The target is a helix-turn-helix domain-containing protein from Actinomycetes, and the sequence used here may be just one domain of it.

Target sequence: MVHRVQVRAIDNDERNRLLRIVRRSSGSVVTWRRAQMVLLSAQGMGVPEIAKVTFTSPDRVRDVLHDFNADGFDSLKPKYQAGGHRSSACLSGSRSRRSR

The binder is a nanobody, with three variable loops, CDR1 to CDR3, on a supporting framework. Residues are numbered sequentially along each chain, not by an antibody scheme.

Starting nanobody: QVQLVESGGGLVQAGDSLRLSCAASGRTFSLYVMGWFRQAPGKERERVASIYLDDGSTDYADSVKGRFTISRDNAKRTLYLQMNTLKPEDTAVYYCAAADRRLNQYWGQGTQVTVSS

Predicted complex (target, then binder):
């Protein structure tokens, strides 16, 4: 039982980019939520604690971290469920993405 | 900055329904999520349900899926938890909570729900 799902190591440029996403009031709230989860993991917070402070399930947190580890910053953007430009990521590296 | 006040708790029998309300006031425009948490005696507080204010999407703990429904009345700035088919294990203090984009958390005082068998 492996256990700690955590964001991969991130460098200073990645950290600064995540901080800009979190500090800006513009842009998608979905992108903001996902960036926040990634930043908390990078600061050493485990999935259960991240789920508590972001008011979501541990499974959703794990999915966000896995997707960021596989696809990087592209994973933070909301996906268009019926199609749209997000379909270019349908071959996501870690596994089939939720197409919805 | 944000005040949350719960109401609607009480003593009910197993199988009954109960609706909790949470009135939000103050700087609520900065909130991105609201939710209900509960704490039974001797246990850690646990998330019951949450609703994201941007798109209305919801997330439920497995123990309440299909029985509880979280909802919000935007005009009244009120959060609800409809609790159906209540069980004795649902007995707890229920807290309304919210978070803003700076991760500040706001909590109500709690309302007791007691489900007798």
């Amino acid at each position: 039982m492996v256990h700690r799902v955590q964001v991969r190591a991130i460098d200073n440029d990645e950290r600064n980019r995540l901080l800009r996403i979190v500090r800006r009031s513009s842009g998608s709230v979905v992108t903001w939520r996902r960036a926040q989860m990634v930043l908390l993991s990078a600061q050493g917070m485990g999935v259960p604690e991240i789920a508590k402070v972001t008011f979501t399930s541990p499974d959703r947190v794990r999915d966000v971290l896995h997707d960021f580890n596989a696809d990087g910053f592209d994973s933070l953007k909301p996906k268009y469920q019926a199609g749209g430009h997000r379909s270019s990521a349908c071959l996501s590296g870690s596994r089939s993405r939720r197409s919805r | 900055q944000v005040q949350l006040v719960e109401s609607g708790g009480g003593l009910v029998q197993a199988g009954d329904s109960l609706r909790l309300s949470c009135a939000a006031s103050g700087r609520t425009f900065s909130l991105y999520v609201m939710g209900w948490f509960r704490q039974a005696p001797g246990k850690e507080r646990e998330r019951v349900a949450s609703i994201y204010l941007d798109d209305g999407s919801t997330d439920y703990a497995d123990s309440v899926k299909g029985r509880f429904t979280i909802s919000r009345d935007n005009a009244k700035r009120t959060l609800y938890l409809q609790m159906n088919t209540l069980k004795p294990e649902d007995t707890a203090v229920y807290y309304c909570a919210a978070a803003d984009r700076r991760l500040n958390q706001y909590w109500g005082q709690g309302t007791q729900v007691t489900v007798s068998s």

The site on the target includes the helical residues Val29, Trp32, Arg33, Gln36, Lys52 to Thr54 and Arg60, along with the loop residues Ser25 to Ser28 and Phe55 to Ser57.

None of these nanobodies has been made or assayed, so every structure and binding effect is a prediction. Each mutant carries one substitution and is compared with the parent, the best design up to that point.

## Mutant 1

What happens on changing leucine 103 to tyrosine in the binder's CDR3?

Result: Predicted binding is weaker. Leu103 rests against the target's Gln36 and Leu40, whereas the tyrosine mutant cannot be placed with confidence. A long, rigid ring may be too bulky for this spot.

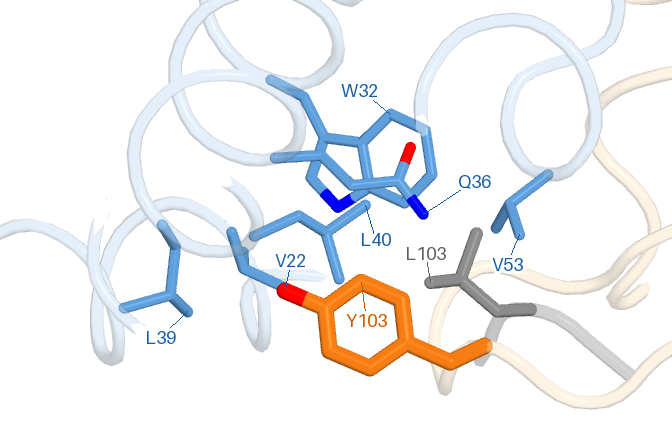
Leucine 103 to tyrosine near the target's Trp32, Gln36 and Leu40, with the old side chain gray, the new one orange and target residues blue. These views use one predicted model apiece and draw its polar contacts as dashes; the discussion ignores those that don't recur across predictions.

## Mutant 2

How does the binder fare with tyrosine 32 to glutamate, in CDR1?

Result: The mutant is inferior by the score. The binder's Tyr32 lies against the target's Trp32, and with glutamate no reliable pose emerges. A flexible, charged side chain is probably a poor replacement for a broad ring beside tryptophan.

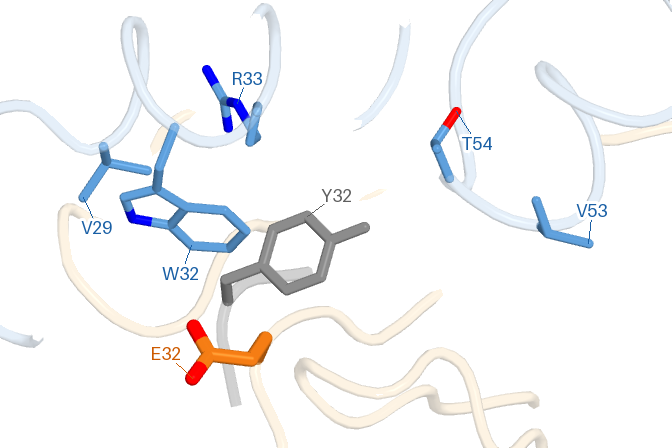
Tyrosine 32 to glutamate, with the target's Val29, Trp32 and Arg33.

## Mutant 3

What is the effect of methionine 34 to phenylalanine, also in CDR1?

Result: The score is essentially unchanged, and the parent stays. Both side chains only graze the target's Phe55. This position usually faces a nanobody's core, which may explain why the interface is indifferent.

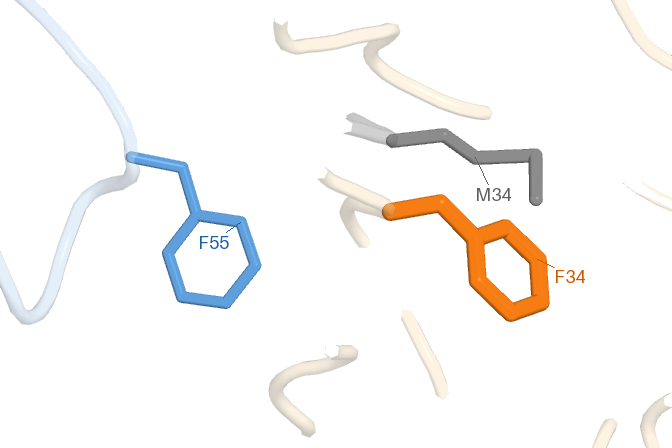
Methionine 34 to phenylalanine, with the target's Phe55.

## Mutant 4

In CDR3, what follows from alanine 99 to phenylalanine?

Result: Predicted binding is far weaker. Ala99 sits against the target's Phe55, and the mutant has no dependable pose. Two aromatic rings can pair well, but here the new one probably claims space that Phe55 needs.

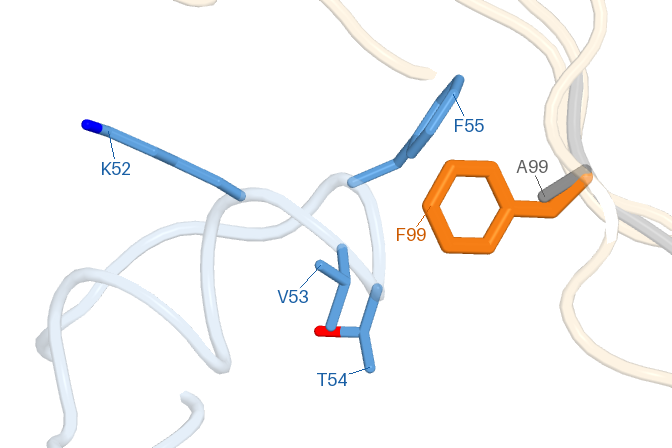
Alanine 99 to phenylalanine, laid onto the parent's pose beside the target's Val53, Thr54 and Phe55.

## Mutant 5

How does tyrosine 32 to asparagine in CDR1 compare with the parent?

Result: It is inferior by the score. The parent's contact with the target's Trp32 again gives way to an uncertain pose. Asparagine is neutral, so the loss of tyrosine's large ring explains both this mutant and the glutamate one better than charge does.

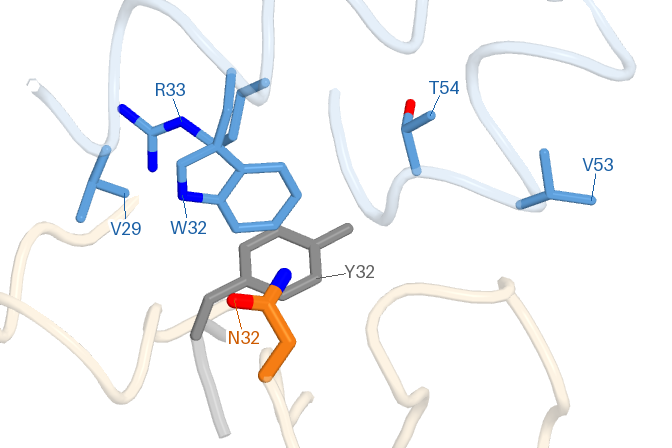
Tyrosine 32 to asparagine, with the target's Val29, Trp32 and Arg33.

## Mutant 6

What does aspartate 59 to serine do in CDR2?

Result: Predicted binding is about the same, so the parent is retained. Asp59 hydrogen-bonds to the target's Thr56 and Ser57 and forms a salt bridge with its Arg60, while serine keeps no consistent contact. These bonds may add little overall, since polar groups must give up water to form them.

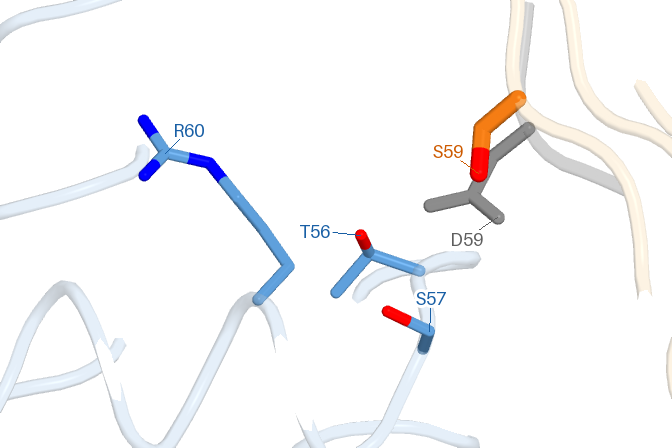
Aspartate 59 to serine, with the target's Thr56, Ser57 and Arg60.

## Mutant 7

What comes of valine 33 to leucine in CDR1?

Result: The mutant is far inferior by the score. Val33 presses against the target's Phe55, but with leucine the complex is not confidently modelled. Both residues are hydrophobic, which points to size or shape as the problem.

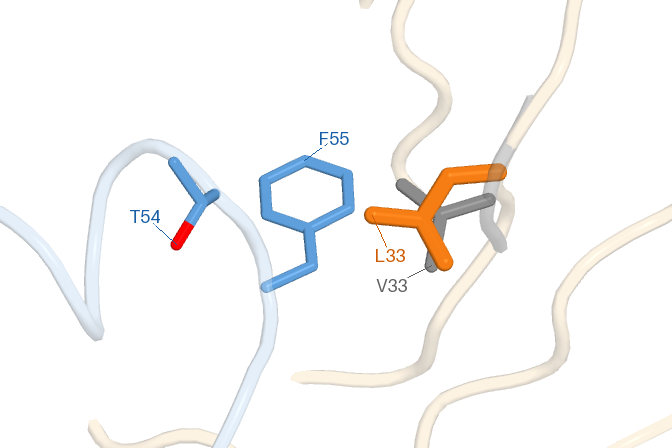
Valine 33 to leucine, with the target's Thr54 and Phe55.

## Mutant 8

And valine 33 to isoleucine, at the same binder position?

Result: Again, predicted binding is much weaker. The fit against the target's Phe55 is replaced by an unreliable pose. Isoleucine keeps valine's branching and adds just one carbon, suggesting that there is almost no spare room.

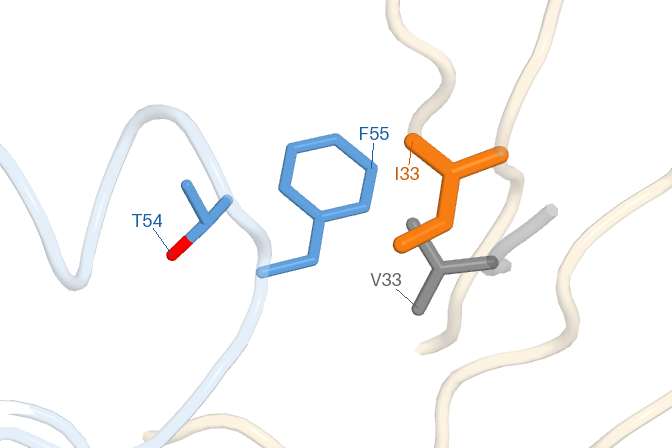
Valine 33 to isoleucine, with the target's Thr54 and Phe55.

## Mutant 9

How does the score respond to tyrosine 52 to histidine in CDR2?

Result: By the score, this mutant is inferior. The binder's Tyr52 leans on the target's Arg33 and hydrogen-bonds to its Thr56 and the backbone of Thr54 and Phe55. Histidine yields no trustworthy pose, perhaps because its small polar ring offers less hydrophobic surface to Arg33.

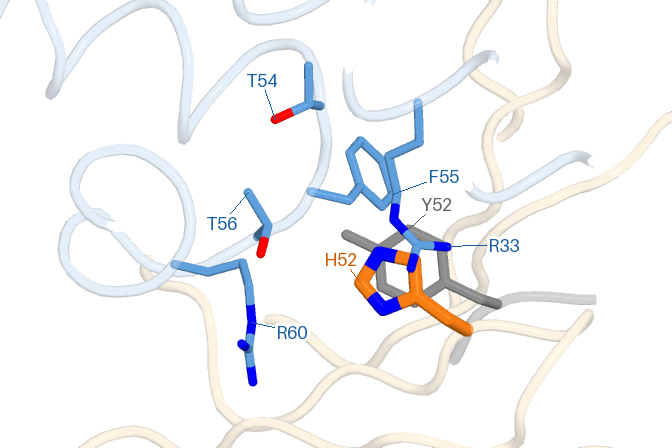
Tyrosine 52 to histidine, with the target's Arg33, Thr54, Phe55 and Thr56.

## Mutant 10

What is predicted for valine 33 to lysine in CDR1?

Result: Binding is predicted to be far weaker. Where valine meets the target's Phe55, lysine leaves the binder without a convincing placement. Like leucine and isoleucine, it is probably too large, and burying its charge would be a further cost.

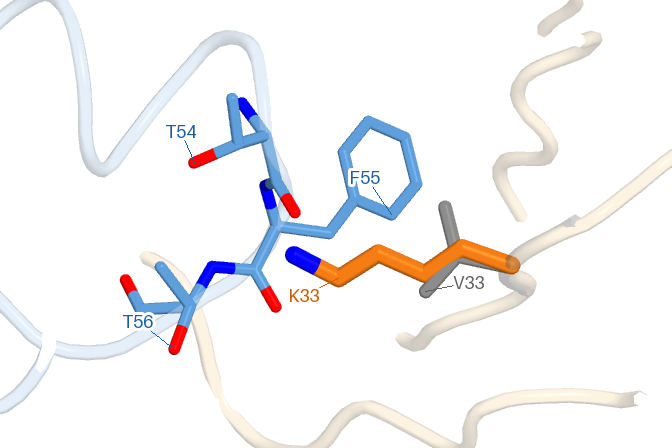
Valine 33 to lysine, laid onto the parent's pose beside the target's Thr54, Phe55 and Thr56.

## Mutant 11

What happens with tyrosine 52 to leucine in CDR2?

Result: Predicted binding is stronger, and this mutant becomes the parent. Leu52 keeps the contact with the target's Arg33 but none of tyrosine's hydrogen bonds. Elsewhere, the binder's Asp54 gains a hydrogen bond to the backbone of target Val29, and its Asp59 loses one to the backbone of target Ser57.

Taken with histidine, this suggests that nonpolar packing along the carbon chain of Arg33 matters more here than hydrogen bonding.

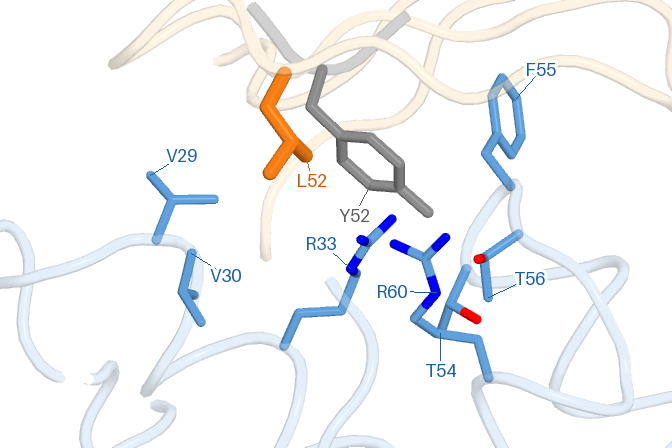
Tyrosine 52 to leucine, with the target's Val29, Arg33, Thr54, Phe55 and Thr56.

## Mutant 12

How does leucine 103 to proline in CDR3 fare?

Result: The mutant is superior by the score, so Pro103 joins Leu52 in the parent. Leucine touches the target's Gln36 and Leu40, whereas proline lies against its Trp32. The binder's Arg101 and Gln105 gain hydrogen bonds to the backbone of target Gly27 and Val53, respectively. Gln105 also leaves Phe55, and the binder's Asp54 loses its bond to Val29.

Proline often stacks well on tryptophan and may stiffen the loop, without the bulk of the tyrosine tried earlier.

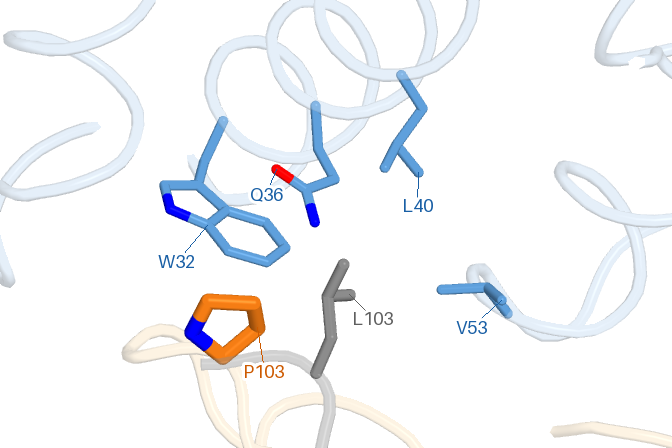
Leucine 103 to proline, with the target's Trp32, Gln36 and Leu40.

## Mutant 13

What is the effect of aspartate 55 to asparagine in CDR2?

Result: Predicted binding weakens. In this parent, the binder's Asp55 forms a salt bridge with the target's Arg100, while asparagine finds no lasting partner. The lost charge is a plausible cause, although Arg100 ends the target chain and may be mobile.

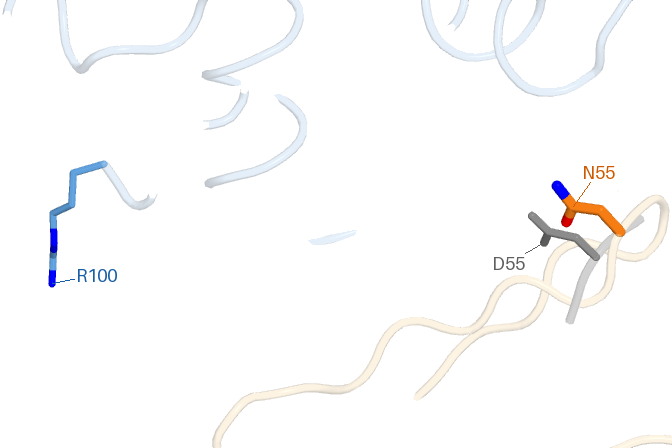
Aspartate 55 to asparagine, with the target's Arg100.

## Mutant 14

In CDR3, what does glutamine 105 to histidine do?

Result: It is superior by the score, and His105 is carried forward with Leu52 and Pro103. Glutamine's hydrogen bond to the backbone of target Val53 is exchanged for histidine packing against Phe55. Contact between the two rings appears to be worth more than that bond.

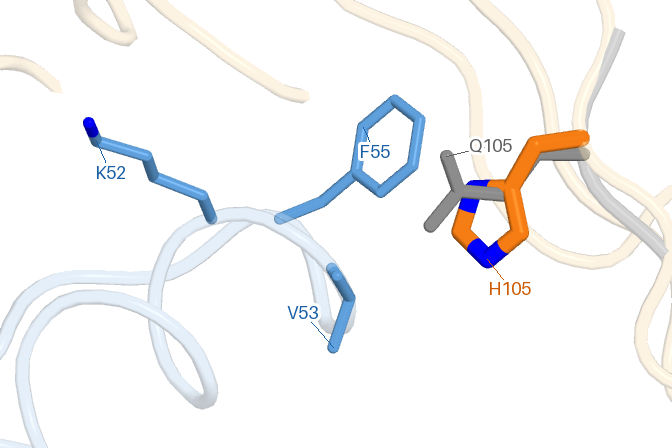
Glutamine 105 to histidine, with the target's Lys52, Val53 and Phe55.

## Mutant 15

What follows from glycine 35 to phenylalanine in CDR1?

Result: The mutant has much weaker predicted binding. Gly35 only brushes the target's Phe55, and with phenylalanine the pose becomes uncertain. Glycine's lack of a side chain probably leaves a hollow for the target's ring, which the substitution would fill.

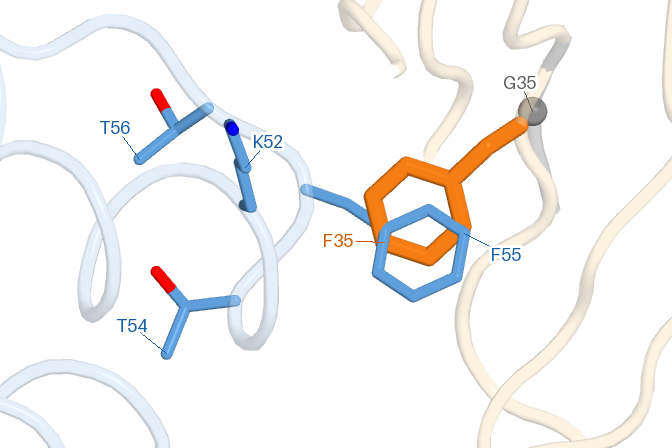
Glycine 35 to phenylalanine, laid onto the parent's pose beside the target's Thr54, Phe55 and Thr56.

## Mutant 16

How does alanine 98 to glutamine in CDR3 compare with the parent?

Result: The score marks it as far inferior. Either residue makes only glancing contact with the target's Phe55, and the binder's Tyr32 even gains a hydrogen bond to target Gln36. The contacts do not explain the drop, though a larger polar residue might strain the base of the loop.

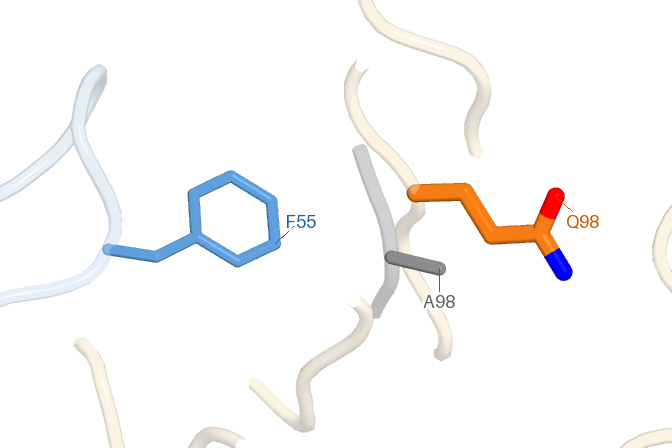
Alanine 98 to glutamine, with the target's Phe55.

## Mutant 17

What comes of alanine 97 to glycine in CDR3?

Result: Predicted binding is weaker. Ala97 nestles against the target's Phe55, which glycine hardly reaches, and the backbone of the binder's Arg45 loses a hydrogen bond to target Lys52. Removing one methyl group seems to loosen the fit, so smaller is not always better around Phe55.

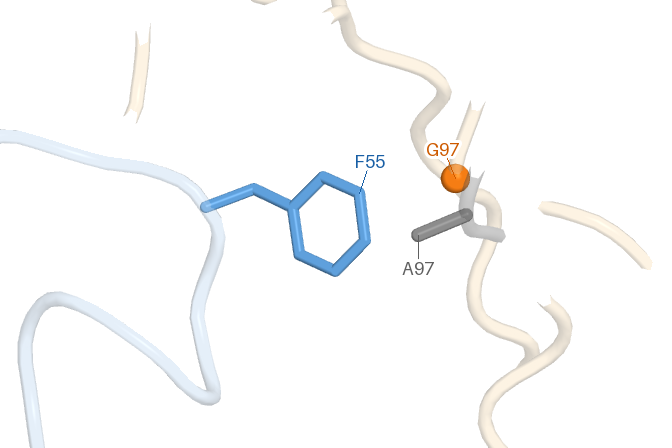
Alanine 97 to glycine, with the target's Phe55.

## Mutant 18

What happens on changing tyrosine 32 to histidine in CDR1?

Result: This mutant is inferior by the score. In the parent, the binder's Tyr32 spans the target's Val29, Trp32 and Arg33. Histidine keeps the latter two and hydrogen-bonds to Arg33, but no longer touches Val29. The binder's Arg101 gains contact with target Ser26, while its Arg45 loses the backbone bond to Lys52.

As with glutamate and asparagine, a smaller, more polar residue seems unable to match tyrosine's coverage.

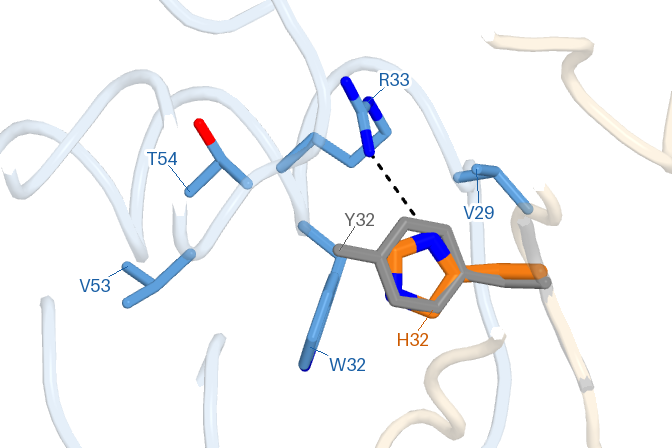
Tyrosine 32 to histidine, with the target's Val29, Trp32 and Arg33.

## The best design

Mutant 14 is the best overall, combining tyrosine 52 to leucine, leucine 103 to proline and glutamine 105 to histidine. It is far superior to the starting nanobody by the score, and its interface is predicted with confidence.

Final nanobody: QVQLVESGGGLVQAGDSLRLSCAASGRTFSLYVMGWFRQAPGKERERVASILLDDGSTDYADSVKGRFTISRDNAKRTLYLQMNTLKPEDTAVYYCAAADRRPNHYWGQGTQVTVSS

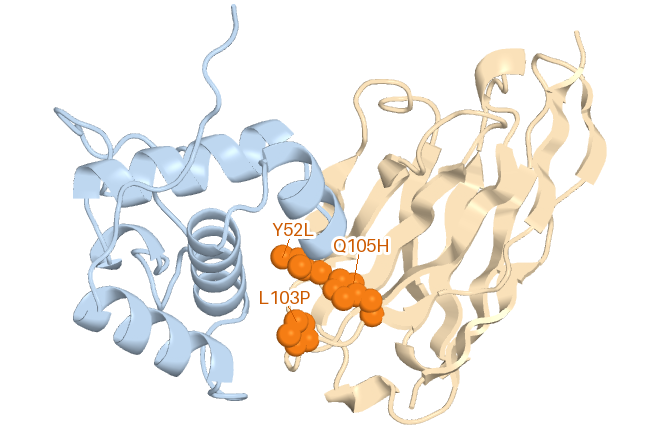
The whole final complex, with the target pale blue, the binder pale orange and the side chains that differ from the start as orange spheres.

## What this target wants

The predictions favor a snug pocket around the target's Phe55, lined by the binder's Val33, Phe37, Arg47, Ser50, Ala97, Ala99 and His105. They support valine at 33, glycine at 35, alanine at 97 to 99 and a histidine ring at 105. Avoid enlarging positions 33, 35, 98 or 99, where the heaviest predicted losses occur, and avoid trimming 97.

At the target's Val29, Trp32 and Arg33, the predictions favor nonpolar surface of the right shape: the binder's broad Tyr32, aliphatic Leu52 and compact Pro103. Avoid smaller polar residues at 32, histidine at 52 and tyrosine at 103.

Polar contacts count unevenly. The binder's negative charge at 55 is favored, though its salt bridge is not a feature of the final model, while Asp59 can become serine with little predicted effect. The binder's Glu44 and Arg45 engage target Lys52, and its Arg101 bonds to the backbone of target Ser25 and Gly27, but no mutant tests these positions. Across the substitutions tried, the predictions favor close packing over additional hydrogen bonds.